Substitutions in a nanobody against 4-carboxymuconolactone decarboxylase

The target is 4-carboxymuconolactone decarboxylase: MENEQLQNSTIFPLGEKVKANFVGDAYLQMVFTDATPLNTAIGNVTFAPGARNNWHSHHVGQVLLVTGGKGWYQAEGQPAQALQTGDVVNIPAHVKHWHGATKDSWFVHLAMTPGETDWLEPVEDEWFNRL

The starting nanobody, numbered sequentially rather than by an antibody scheme, is: QLQLVESGGGLVQAGGSLRLSCTASGRTYQMGWFRQGPGKEREFVALIRVASGTTYYADSVKGRFTISRDNAKNTLYLQMNSLKSEDTAVYYCAAIPASPGGVVTPYYWGKGTRVTVSS

Structure prediction before any mutation:
Amino acid sequence: MENEQLQNSTIFPLGEKVKANFVGDAYLQMVFTDATPLNTAIGNVTFAPGARNNWHSHHVGQVLLVTGGKGWYQAEGQPAQALQTGDVVNIPAHVKHWHGATKDSWFVHLAMTPGETDWLEPVEDEWFNRL
Amino acid sequence: QLQLVESGGGLVQAGGSLRLSCTASGRTYQMGWFRQGPGKEREFVALIRVASGTTYYADSVKGRFTISRDNAKNTLYLQMNSLKSEDTAVYYCAAIPASPGGVVTPYYWGKGTRVTVSS
């Protein structure tokens, strides 16, 4: 699916290509950045098939609202968990994890991230391809 | 606490078939099969989302294995066809318990059932 077609098929705008801390093609549109009264950033994140962020953790935590496609979530030390449209993912503070698209599907979610993110190493193709 | 009991493992010749079963003691959000071969780390095989029925497969088993569930019996199945020696492993049933607060909880695990594929 070309970017224009993807833009027209999402609930929120595709935004711009992410330049760091992701493997593969991903896109980010910040849709809410006001610190008050909710004190959280909200971004729309779109992953091409096989794309995923690096391992990372959040100082306060993160909530994902899955709006399209199929994806993975994995916390360090645990096997990956499947995600699909309609899922709500509540990620605790300081948990090392990653999320992204399955190898066969685009994946789209909102991310509510009230604090800072510590970006870590990429999720290697060898690990990902065994999913 | 959720308990998972697997059955159906055994010895089978390459090219043969087996059907694994796993009965859960409570409601689940998703269930799946993972396996651990000799000298290897535990790896993903297949998952099913309980409410939607959506399935996920590792590339190594696509077209050969079919995951399914009988909701009335709260039982997960794995139909394994065209078995290869590389499929030799202990197969573990895994599940995420149903929860109103979201999906991020650790998997619960069965004790496993051994599958040996002879050439």
């Amino acid at each position: 699916m070309e970017n224009e077609q993807l833009q027209n098929s999402t609930i929120f705008p595709l935004g711009e290509k992410v330049k760091a801390n992701f493997v593969g093609d991903a896109y980010l549109q910040m849709v809410f950045t006001d610190a008050t009264p909710l004190n959280t950033a909200i971004g729309n994140v779109t992953f091409a098939p096989g794309a995923r962020n690096n391992w990372h953790s959040h100082h306060v935590g993160q909530v994902l609202l899955v709006t399209g496609g199929k994806g993975w979530y994995q916390a360090e030390g645990q096997p990956a968990q499947a995600l699909q449209t309609g899922d709500v993912v509540n990620i605790p503070a300081h948990v090392k994890h990653w999320h992204g698209a399955t190898k066969d599907s685009w994946f789209v979610h909102l991310a509510m991230t009230p604090g800072e993110t510590d970006w870590l190493e990429p999720v290697e193709d060898e690990w990902f391809n065994r999913l | 606490q959720l308990q998972l009991v697997e059955s159906g493992g055994g010895l089978v010749q390459a090219g043969g078939s087996l059907r694994l079963s796993c009965t859960a003691s409570g409601r689940t959000y998703q269930m799946g099969w993972f396996r651990q071969g000799p000298g290897k780390e535990r790896e993903f095989v297949a998952l099913i989302r309980v409410a939607s029925g959506t399935t996920y497969y590792a590339d190594s088993v696509k077209g050969r294995f079919t995951i399914s569930r009988d909701n009335a019996k709260n039982t997960l199945y794995l139909q394994m066809n065209s078995l290869k020696s590389e499929d030799t492993a202990v197969y573990y049933c895994a599940a995420i318990p149903a929860s109103p607060g979201g999906v991020v909880t650790p998997y619960y695990w069965g004790k496993g059932t051994r599958v040996t594929v002879s050439s």

Every structure and binding outcome described here comes from computational prediction, not from measurement.

Modeling suggests that, with the substitution Y107W, the binder gains affinity for the target. The original tyrosine rests against target P79 and Q81 and hydrogen-bonds to the backbone of A80. Tryptophan keeps that packing and instead hydrogen-bonds with target Q78 and the P79 backbone. Its broader ring probably suits the surface formed by the proline and glutamine. This design becomes the current lead.

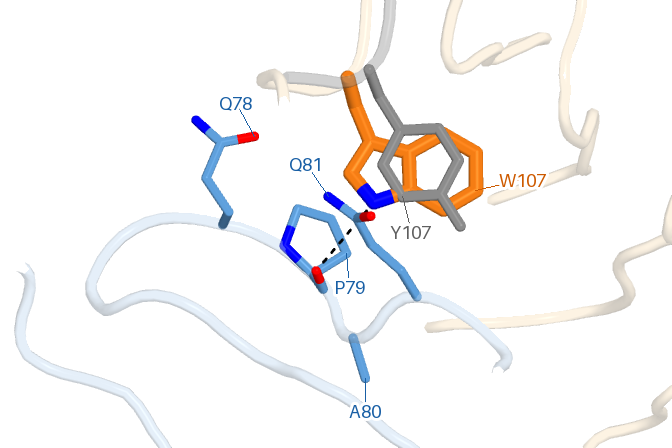
Y107W is shown beside target Q78, P79, A80 and Q81, with the old side chain gray, the new one orange and target residues blue. These views use one predicted model apiece and draw its polar contacts as dashes; the text counts only contacts that most of the models share.

The predicted affinity conferred by T54S/V103D/W107Y trails that of the current lead by a wide margin. No reliable bound structure emerges, so only the old contacts offer clues. The design gives up the tryptophan just gained and puts a charge where binder V103 lay against target N90. Either could hurt, but their effects cannot be separated from that of T54S.

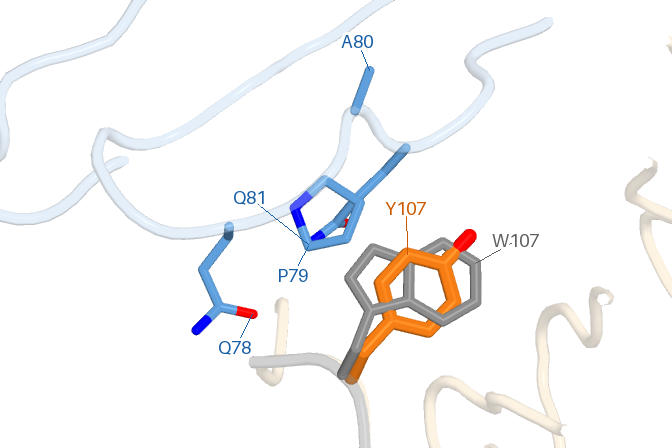
W107Y is shown near target Q78 to Q81, with the variant laid onto the earlier design's pose.

Next to the current lead, the S52G/V104L/T105G variant is predicted to bind the target better. Binder G52 loses the serine's hydrogen bond to target Q84, but the backbone of neighboring A51 picks one up. The longer L104 stays against target Y73 and also reaches Q81 and V89, although a backbone bond to N90 disappears. Binder position 105 holds target Q81 through its backbone, so glycine preserves that bond. The leucine's wider packing may help, though no substitution is tested alone. All three are carried forward.

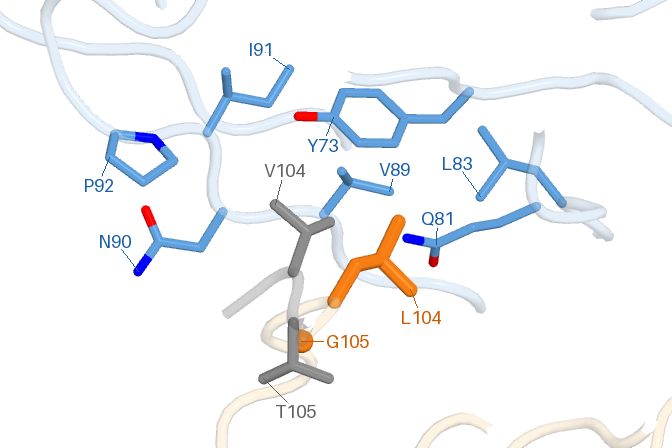
V104L and T105G are shown among target residues including Y73, Q81, V89 and N90.

With Y29R/R49N/A51N introduced, the computed affinity falls steeply, and the binder can no longer be placed with confidence. In the current lead, binder R49 forms a salt bridge with target D87, lies along A82 and Q84, and hydrogen-bonds to the A82 backbone. A short, neutral asparagine is unlikely to do all this. The other substitutions alter residues that also engage target D87 and Q84, so the whole patch may be disturbed.

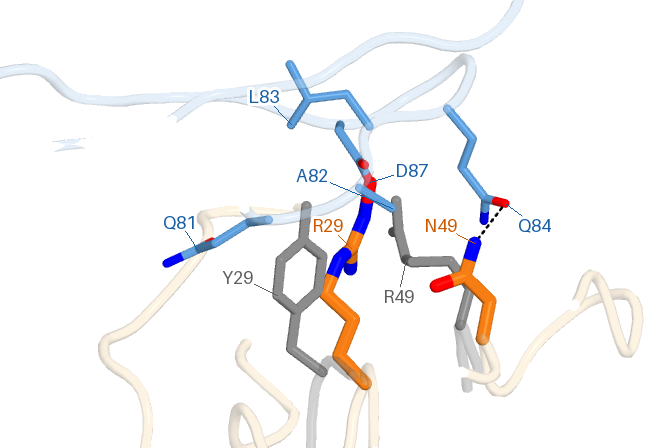
R49N and Y29R are shown with target Q81 to Q84 and D87.

Given Y56Q/G102I/G105M, affinity is expected to decrease sharply. The prediction offers no dependable complex to inspect. Glutamine removes the binder's aromatic ring from target W72 and A82, while bulky side chains replace two glycines in a loop running close to the target. Lost packing and crowding are both plausible causes.

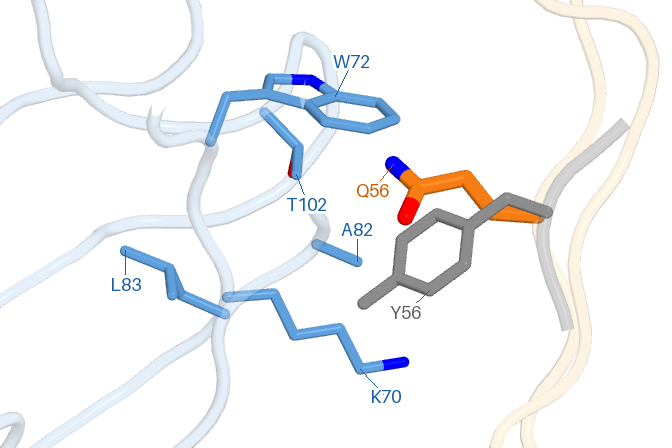
Y56Q is shown with target K70, W72, A82, L83 and T102.

Modeling suggests that, upon Y29K/T54S/I96T, the binder gains affinity. K29 turns the tyrosine's hydrogen bond with target D87 into a salt bridge, and S54 hydrogen-bonds to target K70, which threonine only grazed. T96 largely withdraws from target Q81, but binder Q30 gains a hydrogen bond to that residue, and the backbone of binder G102 pairs with that of target V88. Better polar pairing may outweigh the lost packing. The three substitutions together define the new current lead.

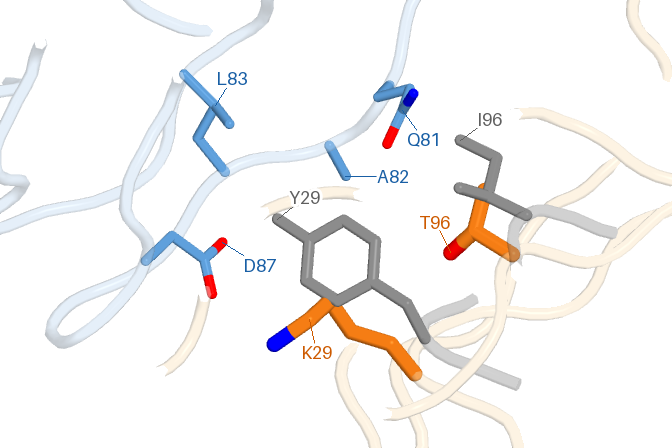
Y29K and I96T are shown with target Q81, A82, L83 and D87.

The modeled affinity conferred by T96D/G102K/W107N lies far below that of the current lead. No trustworthy binding arrangement is found. Asparagine cannot cover target P79 and Q81 as tryptophan does, and new charges arrive next to target Q81 and at the backbone pairing with V88. Any of these could contribute.

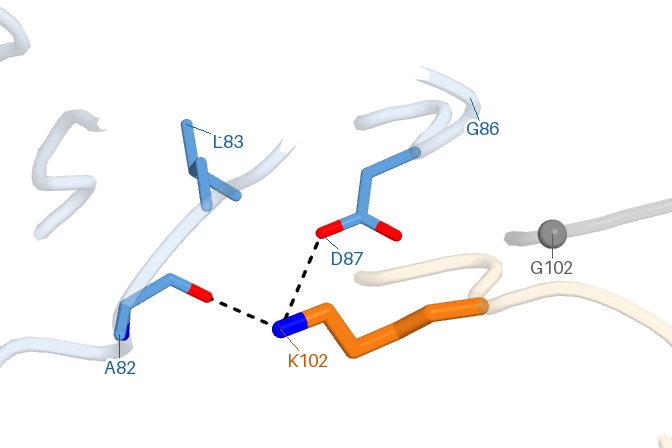
G102K is shown with target A82, L83, G86 and D87.

Compared with the current lead, Y56F/G101A/G102E is predicted to bind worse. Binder F56 keeps target W72 and A82 and adds K70 and T102, while A101 remains marginal to the interface. E102 leans on target V88, and its backbone bond shifts from V88 to N90. Although other contacts form, binder K29 loses its salt bridge to target D87 and binder S54 trades target K70 for Q84. This rearrangement may cost more than the added packing returns.

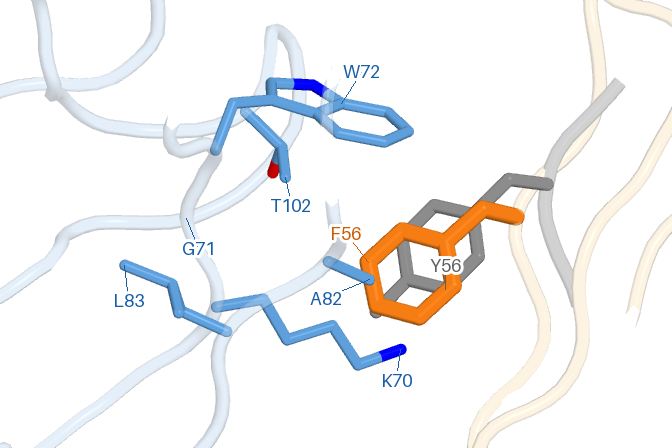
Y56F is shown among target residues including K70, W72, A82 and T102.

With L47D/S54N/L104I in place, predicted affinity drops a long way. Binder L47 made nonpolar contact with target W72 and A82, whereas aspartate only brushes A82 and brings a charge that is costly to bury. N54 hydrogen-bonds to target Q84 instead of K70. I104 keeps the backbone bond to target V88 but loses the leucine's contact with L83 and V89. Binder Q30 also lets go of target Q81 and A82, so the damage appears widely spread.

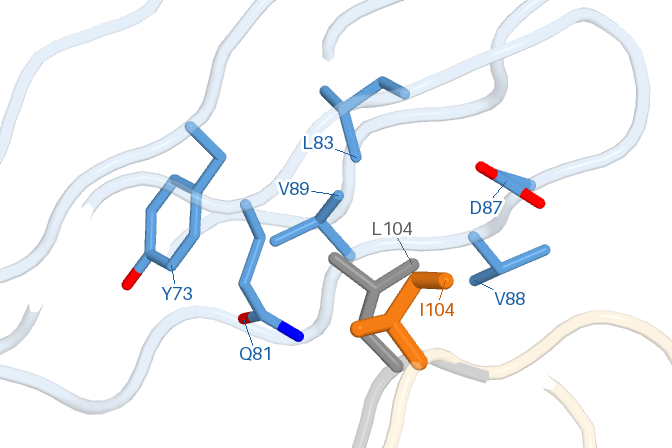
L104I is shown with target Y73, Q81, L83, D87, V88 and V89.

In the case of L47F/R49G/G102A, affinity is expected to decrease greatly, and the bound position is left uncertain. Glycine removes the binder side chain that bridged target A82, Q84 and D87. The larger F47 may also fit poorly by target W72, and alanine may strain the backbone pairing with target V88.

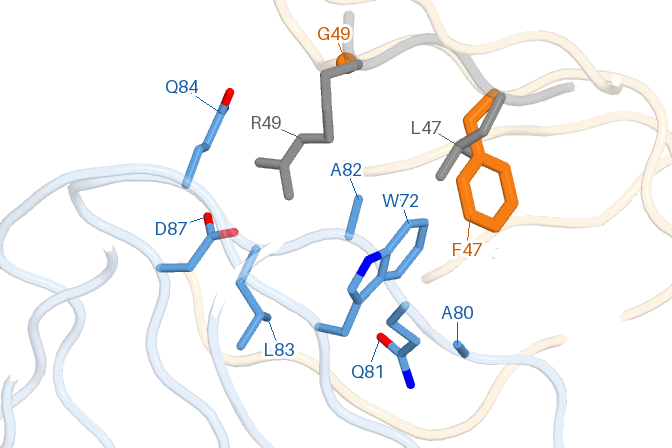
L47F and R49G are shown among target residues including W72, A82, Q84 and D87.

Modeling indicates that, with R49A/A51T/W107T, the binder loses affinity. A49 gives up the salt bridge to target D87 and the contacts with A82, and scarcely reaches Q84. T51 preserves its backbone bond to target Q84. T107 still touches target P79 and hydrogen-bonds to Q81, but offers much less surface than tryptophan. Shrinking two large interface residues is the likely explanation.

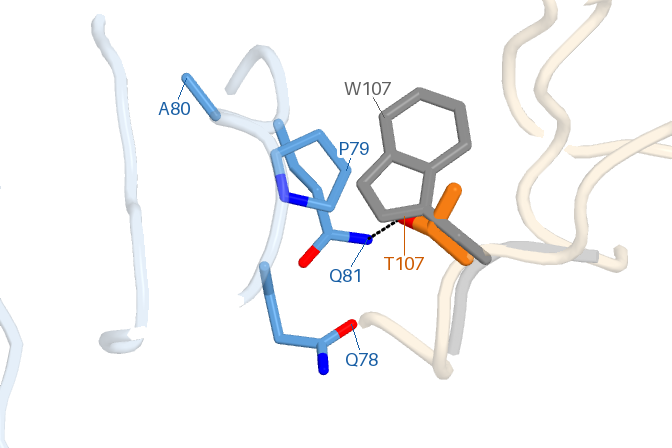
W107T is shown with target Q78, P79, A80 and Q81.

The predicted affinity conferred by R49S falls far short of the current lead's. Serine makes only glancing contact with target Q84, and the D87 salt bridge and A82 backbone bond are gone. Binder L47 also slips from target A82, and binder A51 loses its bond to target Q84. This single substitution isolates the importance of the arginine, whose charge and reach probably both matter.

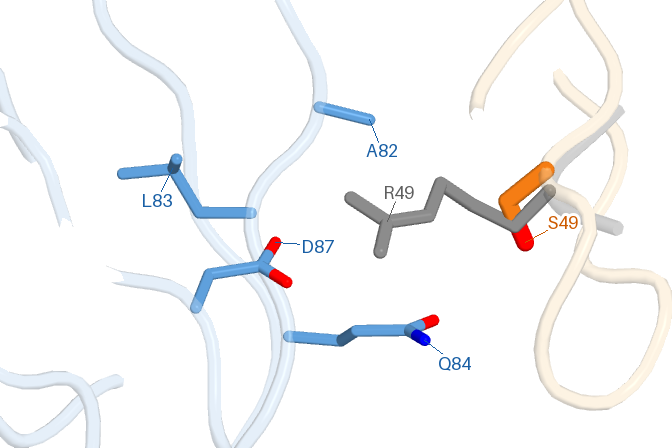
R49S is shown with target A82, L83, Q84 and D87.

Next to the current lead, R49N/V103M/W107H is predicted to bind much worse. Without a credible complex, its new contacts are unknown. Losing the arginine could be enough, judging from R49S, but the design also shrinks the ring over target P79 and replaces the valine beside target V88.

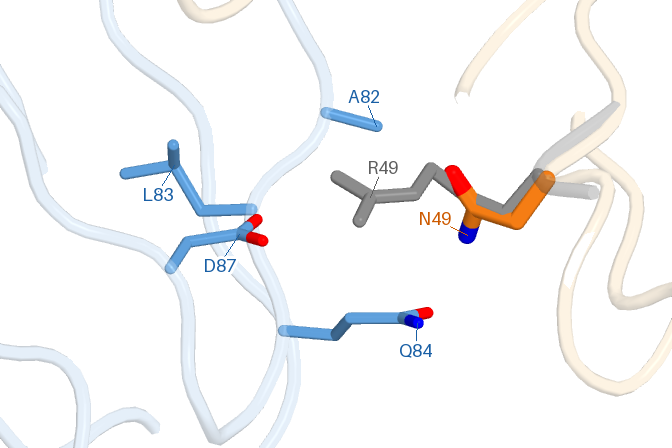
R49N is shown near target A82, L83, Q84 and D87, with the variant laid onto the earlier design's pose.

With L47Y introduced, the computed affinity falls heavily. Tyrosine still meets target W72 and adds a hydrogen bond to the A80 backbone, but loses the leucine's contact with A82. The contacts alone hardly explain so large a loss. Since designs carrying aspartate or phenylalanine here also fare badly, the site may need both the shape and the nonpolar character of leucine.

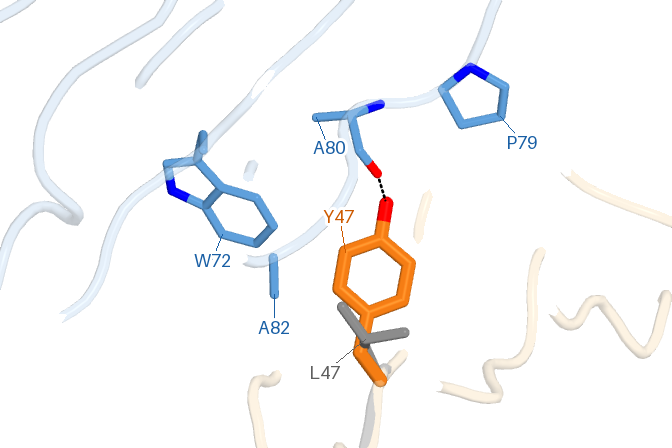
L47Y is shown with target W72, P79, A80 and A82.

Following Y56V, affinity is expected to decrease substantially. Valine touches target W72 but no longer reaches A82, and binder R49 also stops packing against that alanine. A new contact between binder F44 and target W72 evidently does not compensate. An aromatic ring probably spans this patch better, which fits the milder loss of the design containing Y56F and the severe loss of the one containing Y56Q.

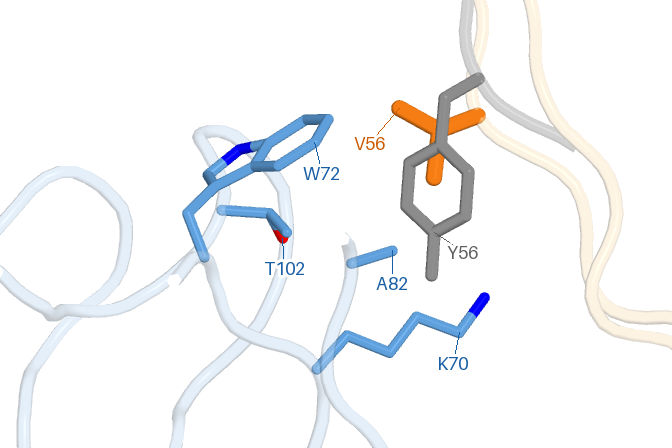
Y56V is shown with target K70, W72, A82 and T102.

The best design overall carries Y29K/S52G/T54S/I96T/V104L/T105G/Y107W. It is predicted to bind far better than the starting nanobody, with a confidently modeled interface.

Its sequence is: QLQLVESGGGLVQAGGSLRLSCTASGRTKQMGWFRQGPGKEREFVALIRVAGGSTYYADSVKGRFTISRDNAKNTLYLQMNSLKSEDTAVYYCAATPASPGGVLGPWYWGKGTRVTVSS

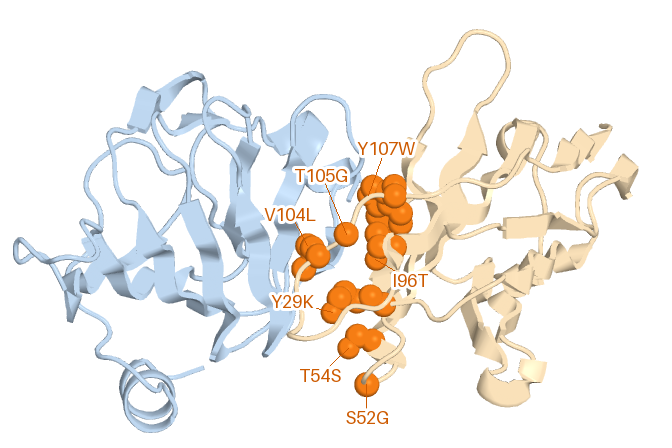
The final complex is shown with the target pale blue, the binder pale orange and the side chains that differ from the start as orange spheres.

Against this target, the predictions favor four side chains most clearly, each supported by a single substitution. Binder position 49 calls for a long, positive arginine that joins target A82, Q84 and D87. A nonpolar leucine at 47 and an aromatic tyrosine at 56 together cover target W72 and A82. At 107, a broad tryptophan ring suits target P79 and Q81.

With less certainty, because they arrive in groups, the predictions also favor lysine at binder position 29 facing target D87, serine at 54 near target K70, and leucine at 104 against target L83 and V89. Binder G102 and G105 bond to the target through their backbones, so glycine suffices there. The changes to avoid are shortening binder R49, shrinking the rings at 56 or 107, putting charge or an aromatic ring at 47 and, more tentatively, enlarging G102.